The target is a C-type lectin domain-containing protein from Gongylonema pulchrum.

Target sequence: MDVRQGCRERNAIVAAPKDALQNAFIRKVYNSGVYGEEYRPYWIGVRKINGTWMIPVKDEPFGYTPVTFTNWGPSQPDGCCWNDVTCVVVNRRNYLGEWDDQGCNSYVGYAGAVCQKQPL

Starting minibinder sequence: KKILKEMKVGNVKITVEDDDDPNYKEVHLLREDDGDEYIIPVPDDELDDYLKNLLKFLEEEAEEEEEEEEQ

Folding the sequences together gives this model.
Amino acid sequence: MDVRQGCRERNAIVAAPKDALQNAFIRKVYNSGVYGEEYRPYWIGVRKINGTWMIPVKDEPFGYTPVTFTNWGPSQPDGCCWNDVTCVVVNRRNYLGEWDDQGCNSYVGYAGAVCQKQPL
Amino acid sequence: KKILKEMKVGNVKITVEDDDDPNYKEVHLLREDDGDEYIIPVPDDELDDYLKNLLKFLEEEAEEEEEEEEQ
């Protein structure tokens, strides 16, 4: 997904919510005004690593820890329907802020992302 | 990068900066209570509407947080 490189060029990573408040905040930041009330899909930084869904940690470069918060949509994650379904897109099937697992290199409309700065 | 605007709503500081792509601006949000910082590129011709809606959301969020603290 191109959004990781875009965030890296800004010295950031793709934003990943660690709780429901961050999940709602990231959603509103992404969908404010520019995209109207359409609630376009967007990528988040949660990744599946060695079979476990992981979230980046701020205190370690390139570090991940297992998620404690998820917002999977109905029947998700389902591992469908291509190889390497290890990324997460939000609002893929509706506008409710729900997560869907997705291939990291698959095409998802005009999906972008919010970036988040890591501490140096 | 040149900072074009600065504003603050509740505990969120917002800055607008130039993006490397001249068709976009970067909107930076810093949550001062925990230090989280977010960046989103916004098309230049949509920036004013984006900021209007973002500020409205942040004002509503700040009001909701005050109500929760009372409970």
């Amino acid at each position: 997904m191109d959004v990781r490189q875009g965030c890296r060029e800004r010295n950031a990573i793709v934003a990943a919510p660690k709780d429901a408040l961050q999940n709602a905040f990231i959603r509103k930041v992404y969908n404010s005004g520019v995209y109207g009330e359409e609630y376009r899909p967007y990528w988040i930084g949660v990744r599946k690593i060695n079979g476990t869904w992981m979230i980046p940690v701020k205190d370690e470069p390139f570090g991940y820890t297992p998620v404690t918060f998820t917002n999977w949509g109905p029947s998700q994650p389902d591992g469908c329907c291509w190889n390497d379904v290890t990324c997460v897109v939000v609002n893929r099937r509706n506008y409710l802020g729900e997560w869907d697992d997705q291939g990291c290199n698959s095409y998802v409309g005009y999906a972008g992302a919010v970036c988040q700065k890591q501490p140096l | 990068k040149k900072i074009l605007k600065e504003m603050k709503v509740g505990n969120v500081k917002i800055t607008v900066e130039d993006d490397d792509d001249p068709n976009y601006k970067e909107v930076h949000l810093l949550r001062e209570d925990d230090g989280d910082e977010y960046i989103i590129p916004v098309p230049d011709d949509e920036l004013d509407d984006y900021l209007k809606n973002l500020l409205k959301f942040l004002e509503e969020e700040a009001e909701e947080e005050e109500e929760e603290e009372e409970q």

All structures and binding effects described here are computed predictions that have not been tested by experiment.

## Trial 1: position 41

What does the binder swap P41Q do? It is predicted to be harmless. In the binder's fourth strand, proline only grazes target R10, while glutamine rests against it. The closer contact brings no clear benefit, and binder L58 loses touch with target F25. The starting design remains the current lead.

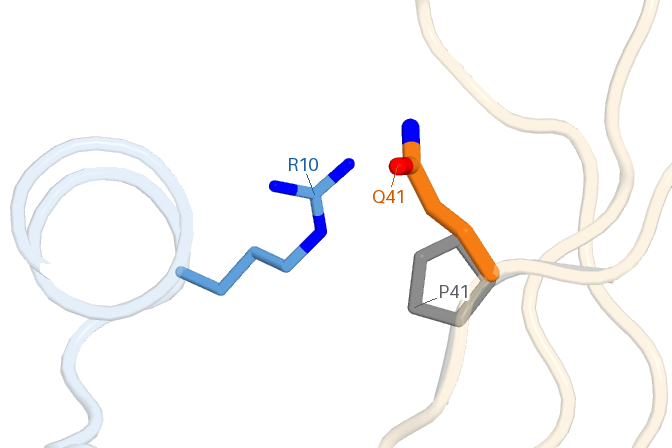
P41Q beside target R10, with the old side chain in gray, the new one in orange and the target in blue. Here and below, any dashes link polar atoms that lie close in one sampled model; a bond that most other predictions lack is treated as absent in the text.

## Trial 2: positions 38 and 39

How do Y38A and I39L fare together? The predicted effect is strongly negative, and both are dropped. Binder Y38 reaches from the fourth strand to target A15, F25, I26, V114 and Q116, whereas alanine reaches only F25. Binder L39 keeps the backbone hydrogen bond to target C115 but gives up R10 and K117, and the binder shifts. Emptying a largely hydrophobic pocket is the likely cause, though neither swap is tested alone.

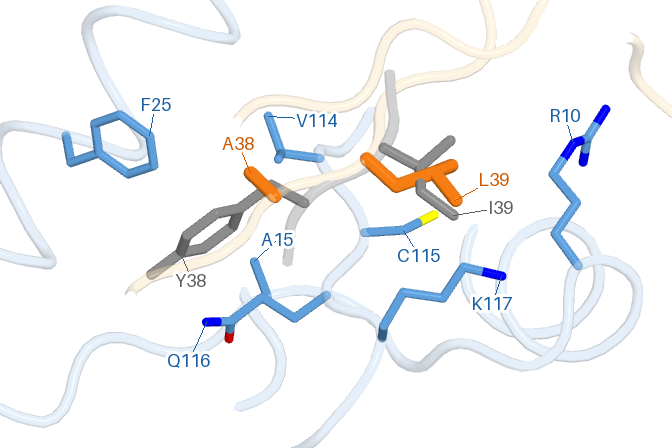
Y38A and I39L with target R10, A15, F25, V114, C115, Q116 and K117.

## Trial 3: positions 26, 40 and 43

What comes of E26D, I40V and P43M? The predicted effect is neutral, so the current lead stays. The shorter acid at binder position 26 still forms a salt bridge with target R10. Binder V40 trades target V29 and Y30 for V114, another nonpolar partner, while position 43 has no lasting contact either way.

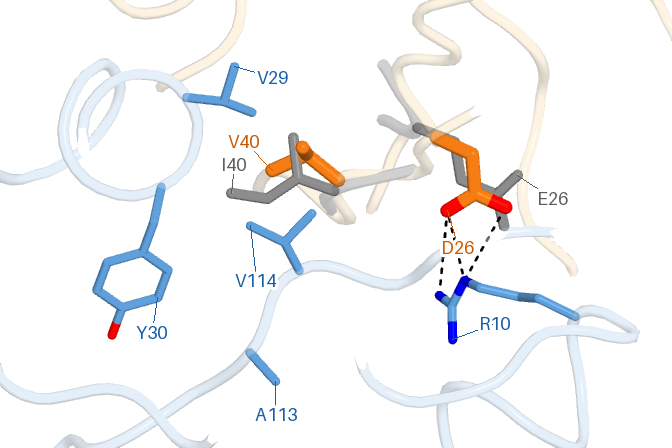
I40V and E26D with target R10, V29, Y30, A113 and V114.

## Trial 4: position 37

Does E37N make a difference? It is predicted to be harmless, and is not kept. Both residues lie against target K117 and form a backbone-to-backbone hydrogen bond with it. Such a bond needs no side-chain charge, which may explain the tolerance.

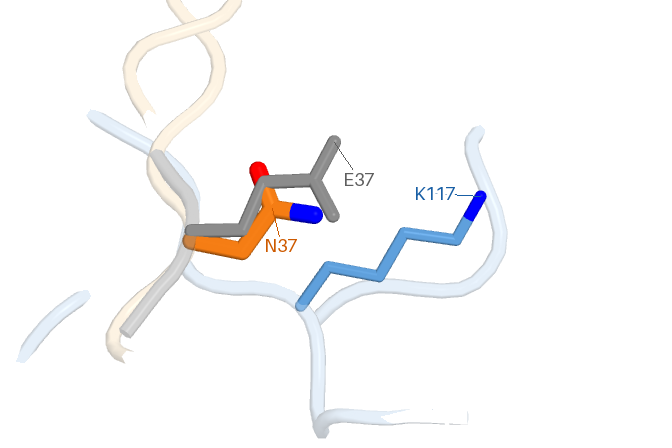
E37N beside target K117.

## Trial 5: positions 41, 54 and 61

What happens with P41V, L54E and E61D? Predicted binding is about the same, and the current lead stands. On the binder's helix, E54 gains a hydrogen bond to target S32 and D61 a salt bridge to target K28. Binder V41 meets target R10 as binder I39 leaves it. The new polar bonds may only repay the cost of displacing water.

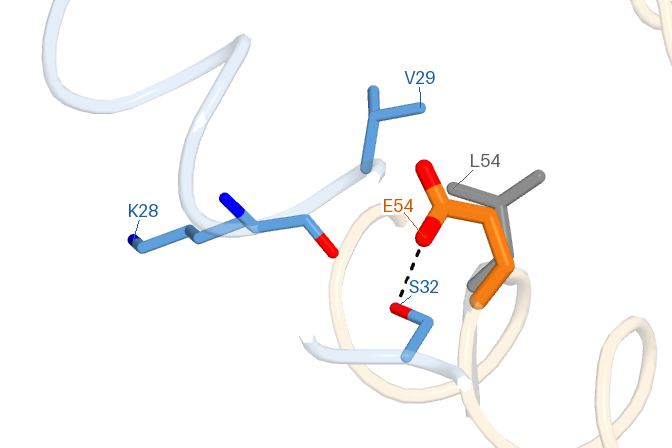
L54E with target K28, V29 and S32.

## Trial 6: position 39

How does the binder respond to I39F? The predicted effect is neutral, and isoleucine stays. Phenylalanine preserves the backbone bond to target C115 and the contacts with R10 and K117, and also leans on A12 and C115. Meanwhile binder I40 loses target V29, which may offset the wider reach.

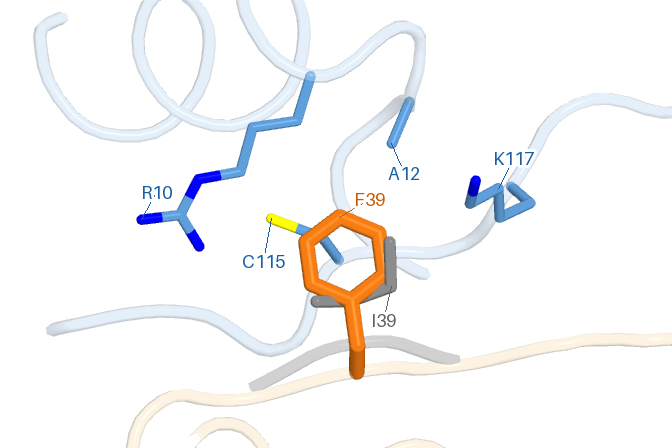
I39F with target R10, A12, C115 and K117.

## Trial 7: positions 40, 41 and 61

What do I40Y, P41V and E61W do together? They are predicted to be helpful, and this design becomes the current lead. Binder E61 only skims target F25, but tryptophan spreads over L21, A24 and F25 on the target's helix. Binder Y40 keeps target Y30, and binder V41 meets target R10. Covering the nonpolar helix surface plausibly drives the gain, although this trial cannot separate the swaps.

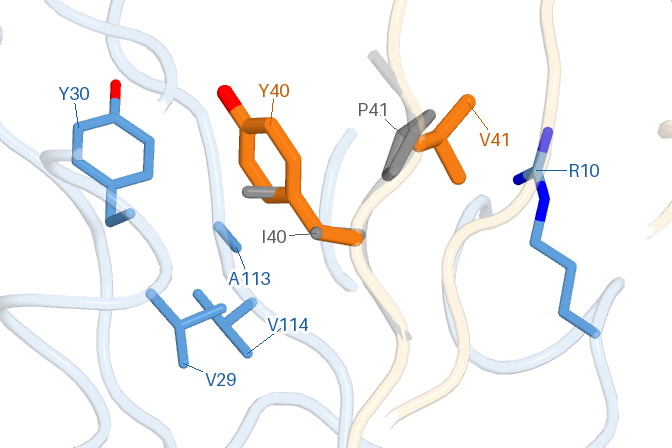
I40Y and P41V with target R10, V29, Y30, A113 and V114.

## Trial 8: position 36

What follows from D36Y? The predicted effect is positive, and the swap joins the current lead. Aspartate, in the binder's fourth strand, makes a hydrogen bond to target Q22 and a salt bridge to target K58. Tyrosine instead settles among target K18, Q22, Q116, Q118 and P119. Long polar side chains offer a ring plenty of surface, and covering it seems worth more here than the lost bonds.

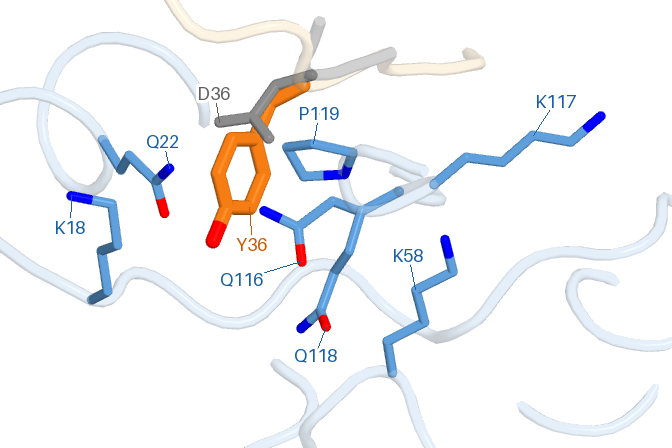
D36Y with target K18, Q22, K58 and Q116 through P119.

## Trial 9: position 44

Does D44N matter? Its predicted effect is negligible, so the current lead is unchanged. Neither residue at this position in the binder's helix stays in touch with the target, so removing the charge has little to act on.

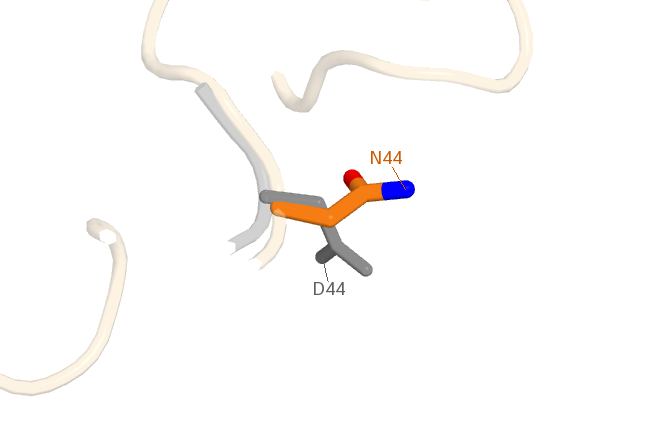
D44N, with no target residue near enough to be drawn.

## Trial 10: positions 38, 49 and 61

How do Y38Q, D49F and W61V turn out? The combination is predicted to be very harmful and is discarded. Binder Q38 keeps target F25 and V114 but loses I26, Q116 and tyrosine's hydrogen bond to Q22. Binder V61 falls short of the target's helix. Binder F49 gains target G33 and Y35, which apparently cannot make up for losing the larger rings, though the blame cannot be divided.

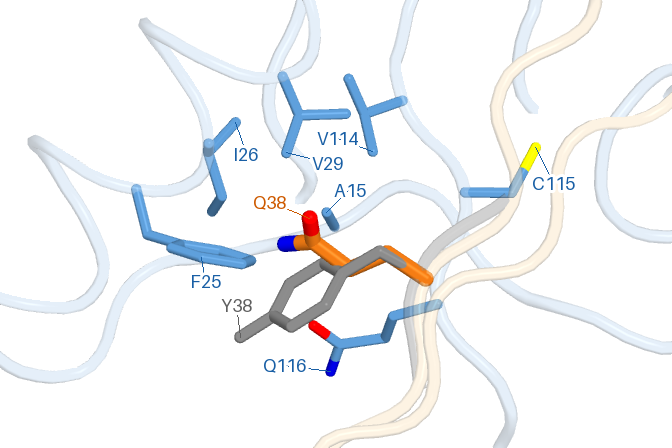
Y38Q with target A15, F25, I26, V29, V114, C115 and Q116.

## Trial 11: positions 1 and 47

What comes of K1G and L47F? The predicted effect is positive, and both enter the current lead. Neither the loop position 1 nor the helix position 47 of the binder holds a contact with the target, before or after. Elsewhere, binder Y40 gains target A113 and V114, and binder I39 regains target R10. The effect may be indirect, as the swapped residues' contacts do not explain it.

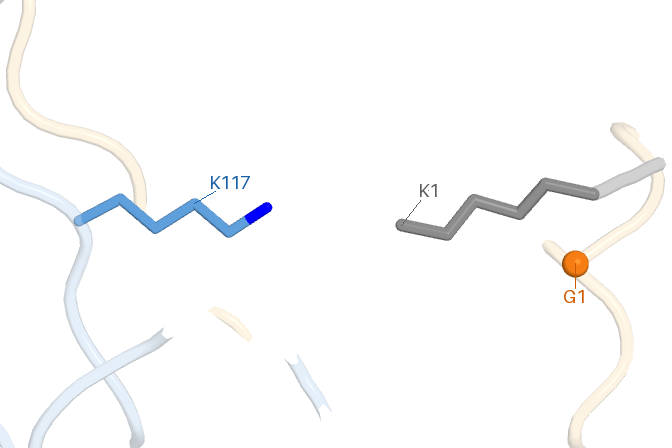
K1G with target K117.

## Trial 12: positions 35 and 61

What does pairing G35W with W61V do? It is predicted to be harmful, so the current lead stays. Binder W35 merely brushes target P119, and its neighbor Y36 loses target Q116 and Q118. Binder V61 gives up tryptophan's hold on target A24 and F25. Either the uncovered helix or the disturbance around binder Y36 could be responsible.

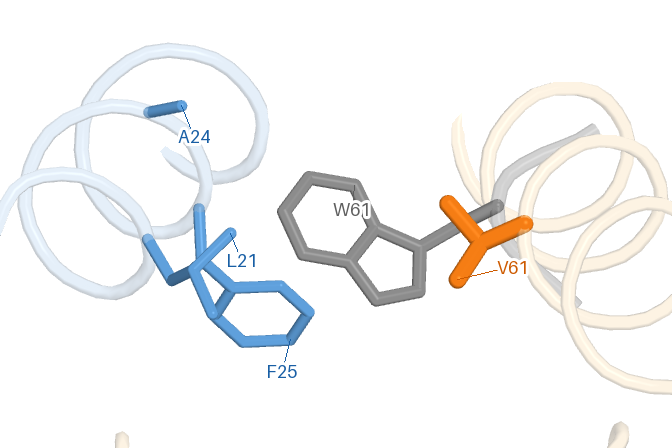
W61V with target L21, A24 and F25.

## Trial 13: positions 35 and 61

And how does G35I fare with W61T? The predicted effect is strongly negative, and neither is kept. Binder T61 forms a hydrogen bond with target K28 but leaves A24 and F25. Binder I35 makes only glancing contacts, while binder Y36 loses target Q22 and P119. A small polar residue probably suits the helix patch poorly, but replacing the flexible glycine may also cost.

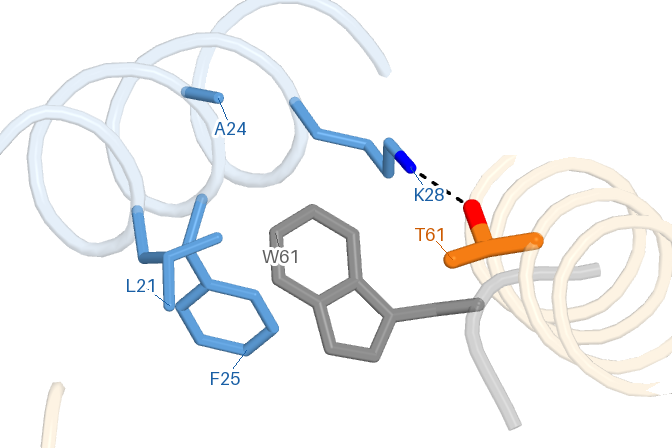
W61T with target L21, A24, F25 and K28.

## Trial 14: position 29

What is the effect of L29F? It is predicted to be harmful, and leucine stays. From the binder's third strand, phenylalanine keeps target V29 and adds F25, yet binder Y40 loses target A113 and V114. The larger ring may crowd the neighboring strand, so that a local gain spoils the fit nearby.

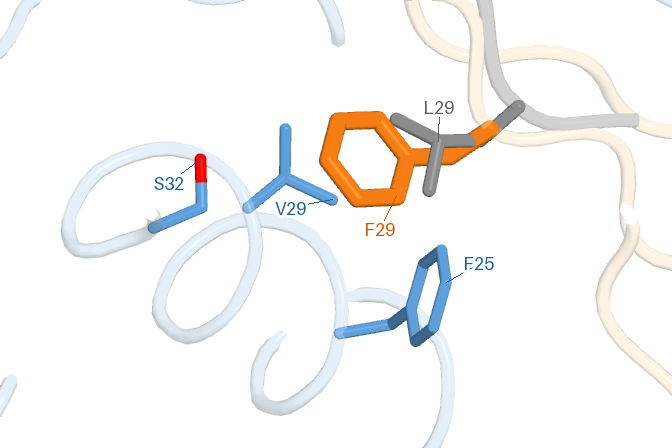
L29F with target F25, V29 and S32.

## Trial 15: positions 6, 40 and 61

What happens with E6I, Y40I and W61L? The set is predicted to be harmless, and is not carried forward. Binder position 6 stays out of the interface. Binder I40 keeps target Y30 and exchanges A113 and V114 for V29, while binder L61 still reaches target F25. Sizable aliphatic side chains appear able to stand in for both rings.

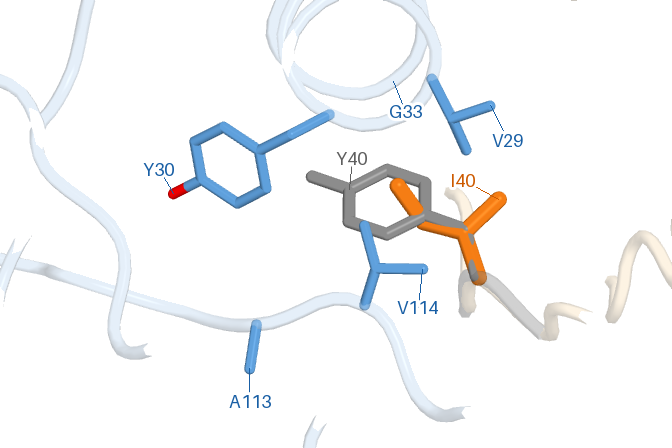
Y40I with target V29, Y30, G33, A113 and V114.

## Trial 16: position 61

What does W61L do alone? The predicted effect is neutral, and the current lead retains tryptophan. Leucine loses target A24 but holds F25, which also gains binder L29 in place of binder V12. Valine and threonine at position 61 miss target F25, suggesting that nonpolar reach matters more than aromatic character.

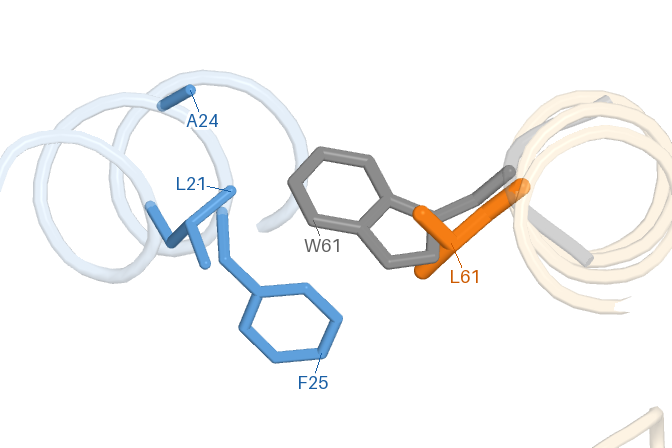
W61L with target L21, A24 and F25.

## Trial 17: position 36

How does the current lead respond to Y36D? The predicted effect is negative, so tyrosine stays. Aspartate recovers its hydrogen bond to target Q22 and salt bridge to target K58, but abandons K18, Q116, Q118 and P119. This reversal of trial 8 supports the inference that broad coverage serves this site better than those polar bonds.

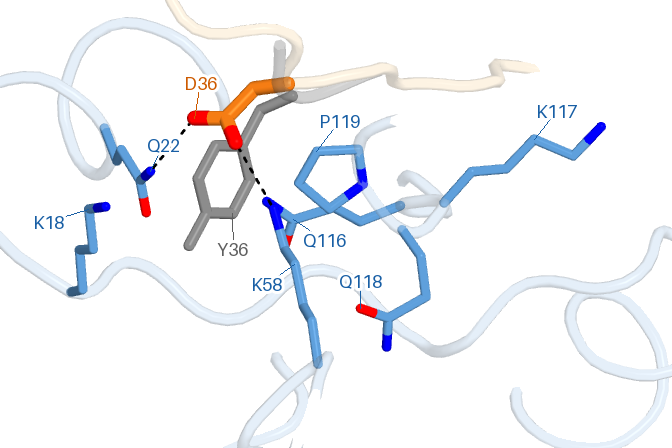
Y36D with target K18, Q22, K58 and Q116 through P119.

## Trial 18: positions 40, 46 and 49

What do Y40E, E46D and D49Q bring? Together they are predicted to be harmful, and are dropped. Binder E40 touches target V29 and V114 but loses Y30 and A113. Binder Q49 lacks aspartate's hydrogen bond to target Y35, and position 46 remains outside the interface. A charge among nonpolar residues is a likely cost, though the lost bond may contribute.

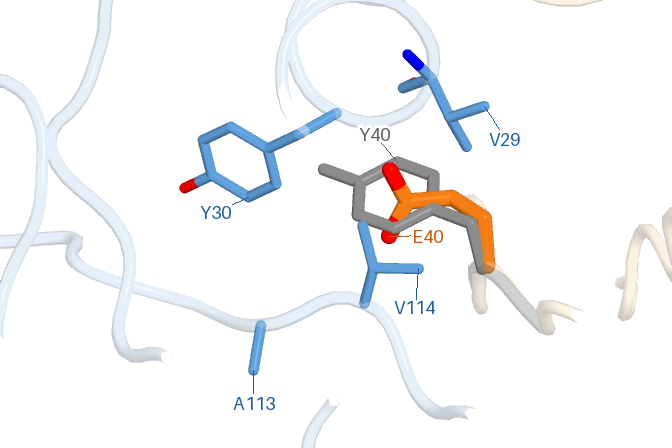
Y40E with target V29, Y30, A113 and V114.

## The resulting design

Which design comes out best? The one from trial 11, predicted to bind far better than the start. It carries K1G, D36Y, I40Y, P41V, L47F and E61W.

Final sequence: GKILKEMKVGNVKITVEDDDDPNYKEVHLLREDDGYEYIYVVPDDEFDDYLKNLLKFLEEWAEEEEEEEEQ

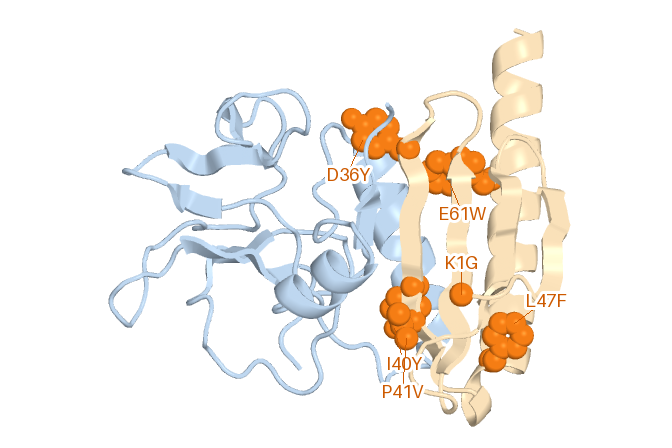
The whole final complex, with the target in pale blue, the binder in pale orange and side chains that differ from the start as orange spheres.

What does this target want from a binder? The predictions favor a strand whose backbone bonds to target K117 and C115 through binder positions 37 and 39, where side chains have some freedom. Along it, they favor tyrosine at 36, the best-isolated gain, and probably a large ring at 38 against target F25, I26 and V114. Binder position 40 accepts tyrosine, isoleucine or valine, while 61 suits tryptophan or leucine, both able to reach target F25. Binder D19 and E26 pair with target R10, though the need for their charge is untested.

The predictions disfavor aspartate at binder position 36 and phenylalanine at 29. With less certainty, because those swaps come in groups, they also argue against alanine or glutamine at 38, glutamate at 40, valine or threonine at 61, and bulky replacements for binder G35. Overall, they favor well-fitted nonpolar and aromatic coverage over added polar bonds.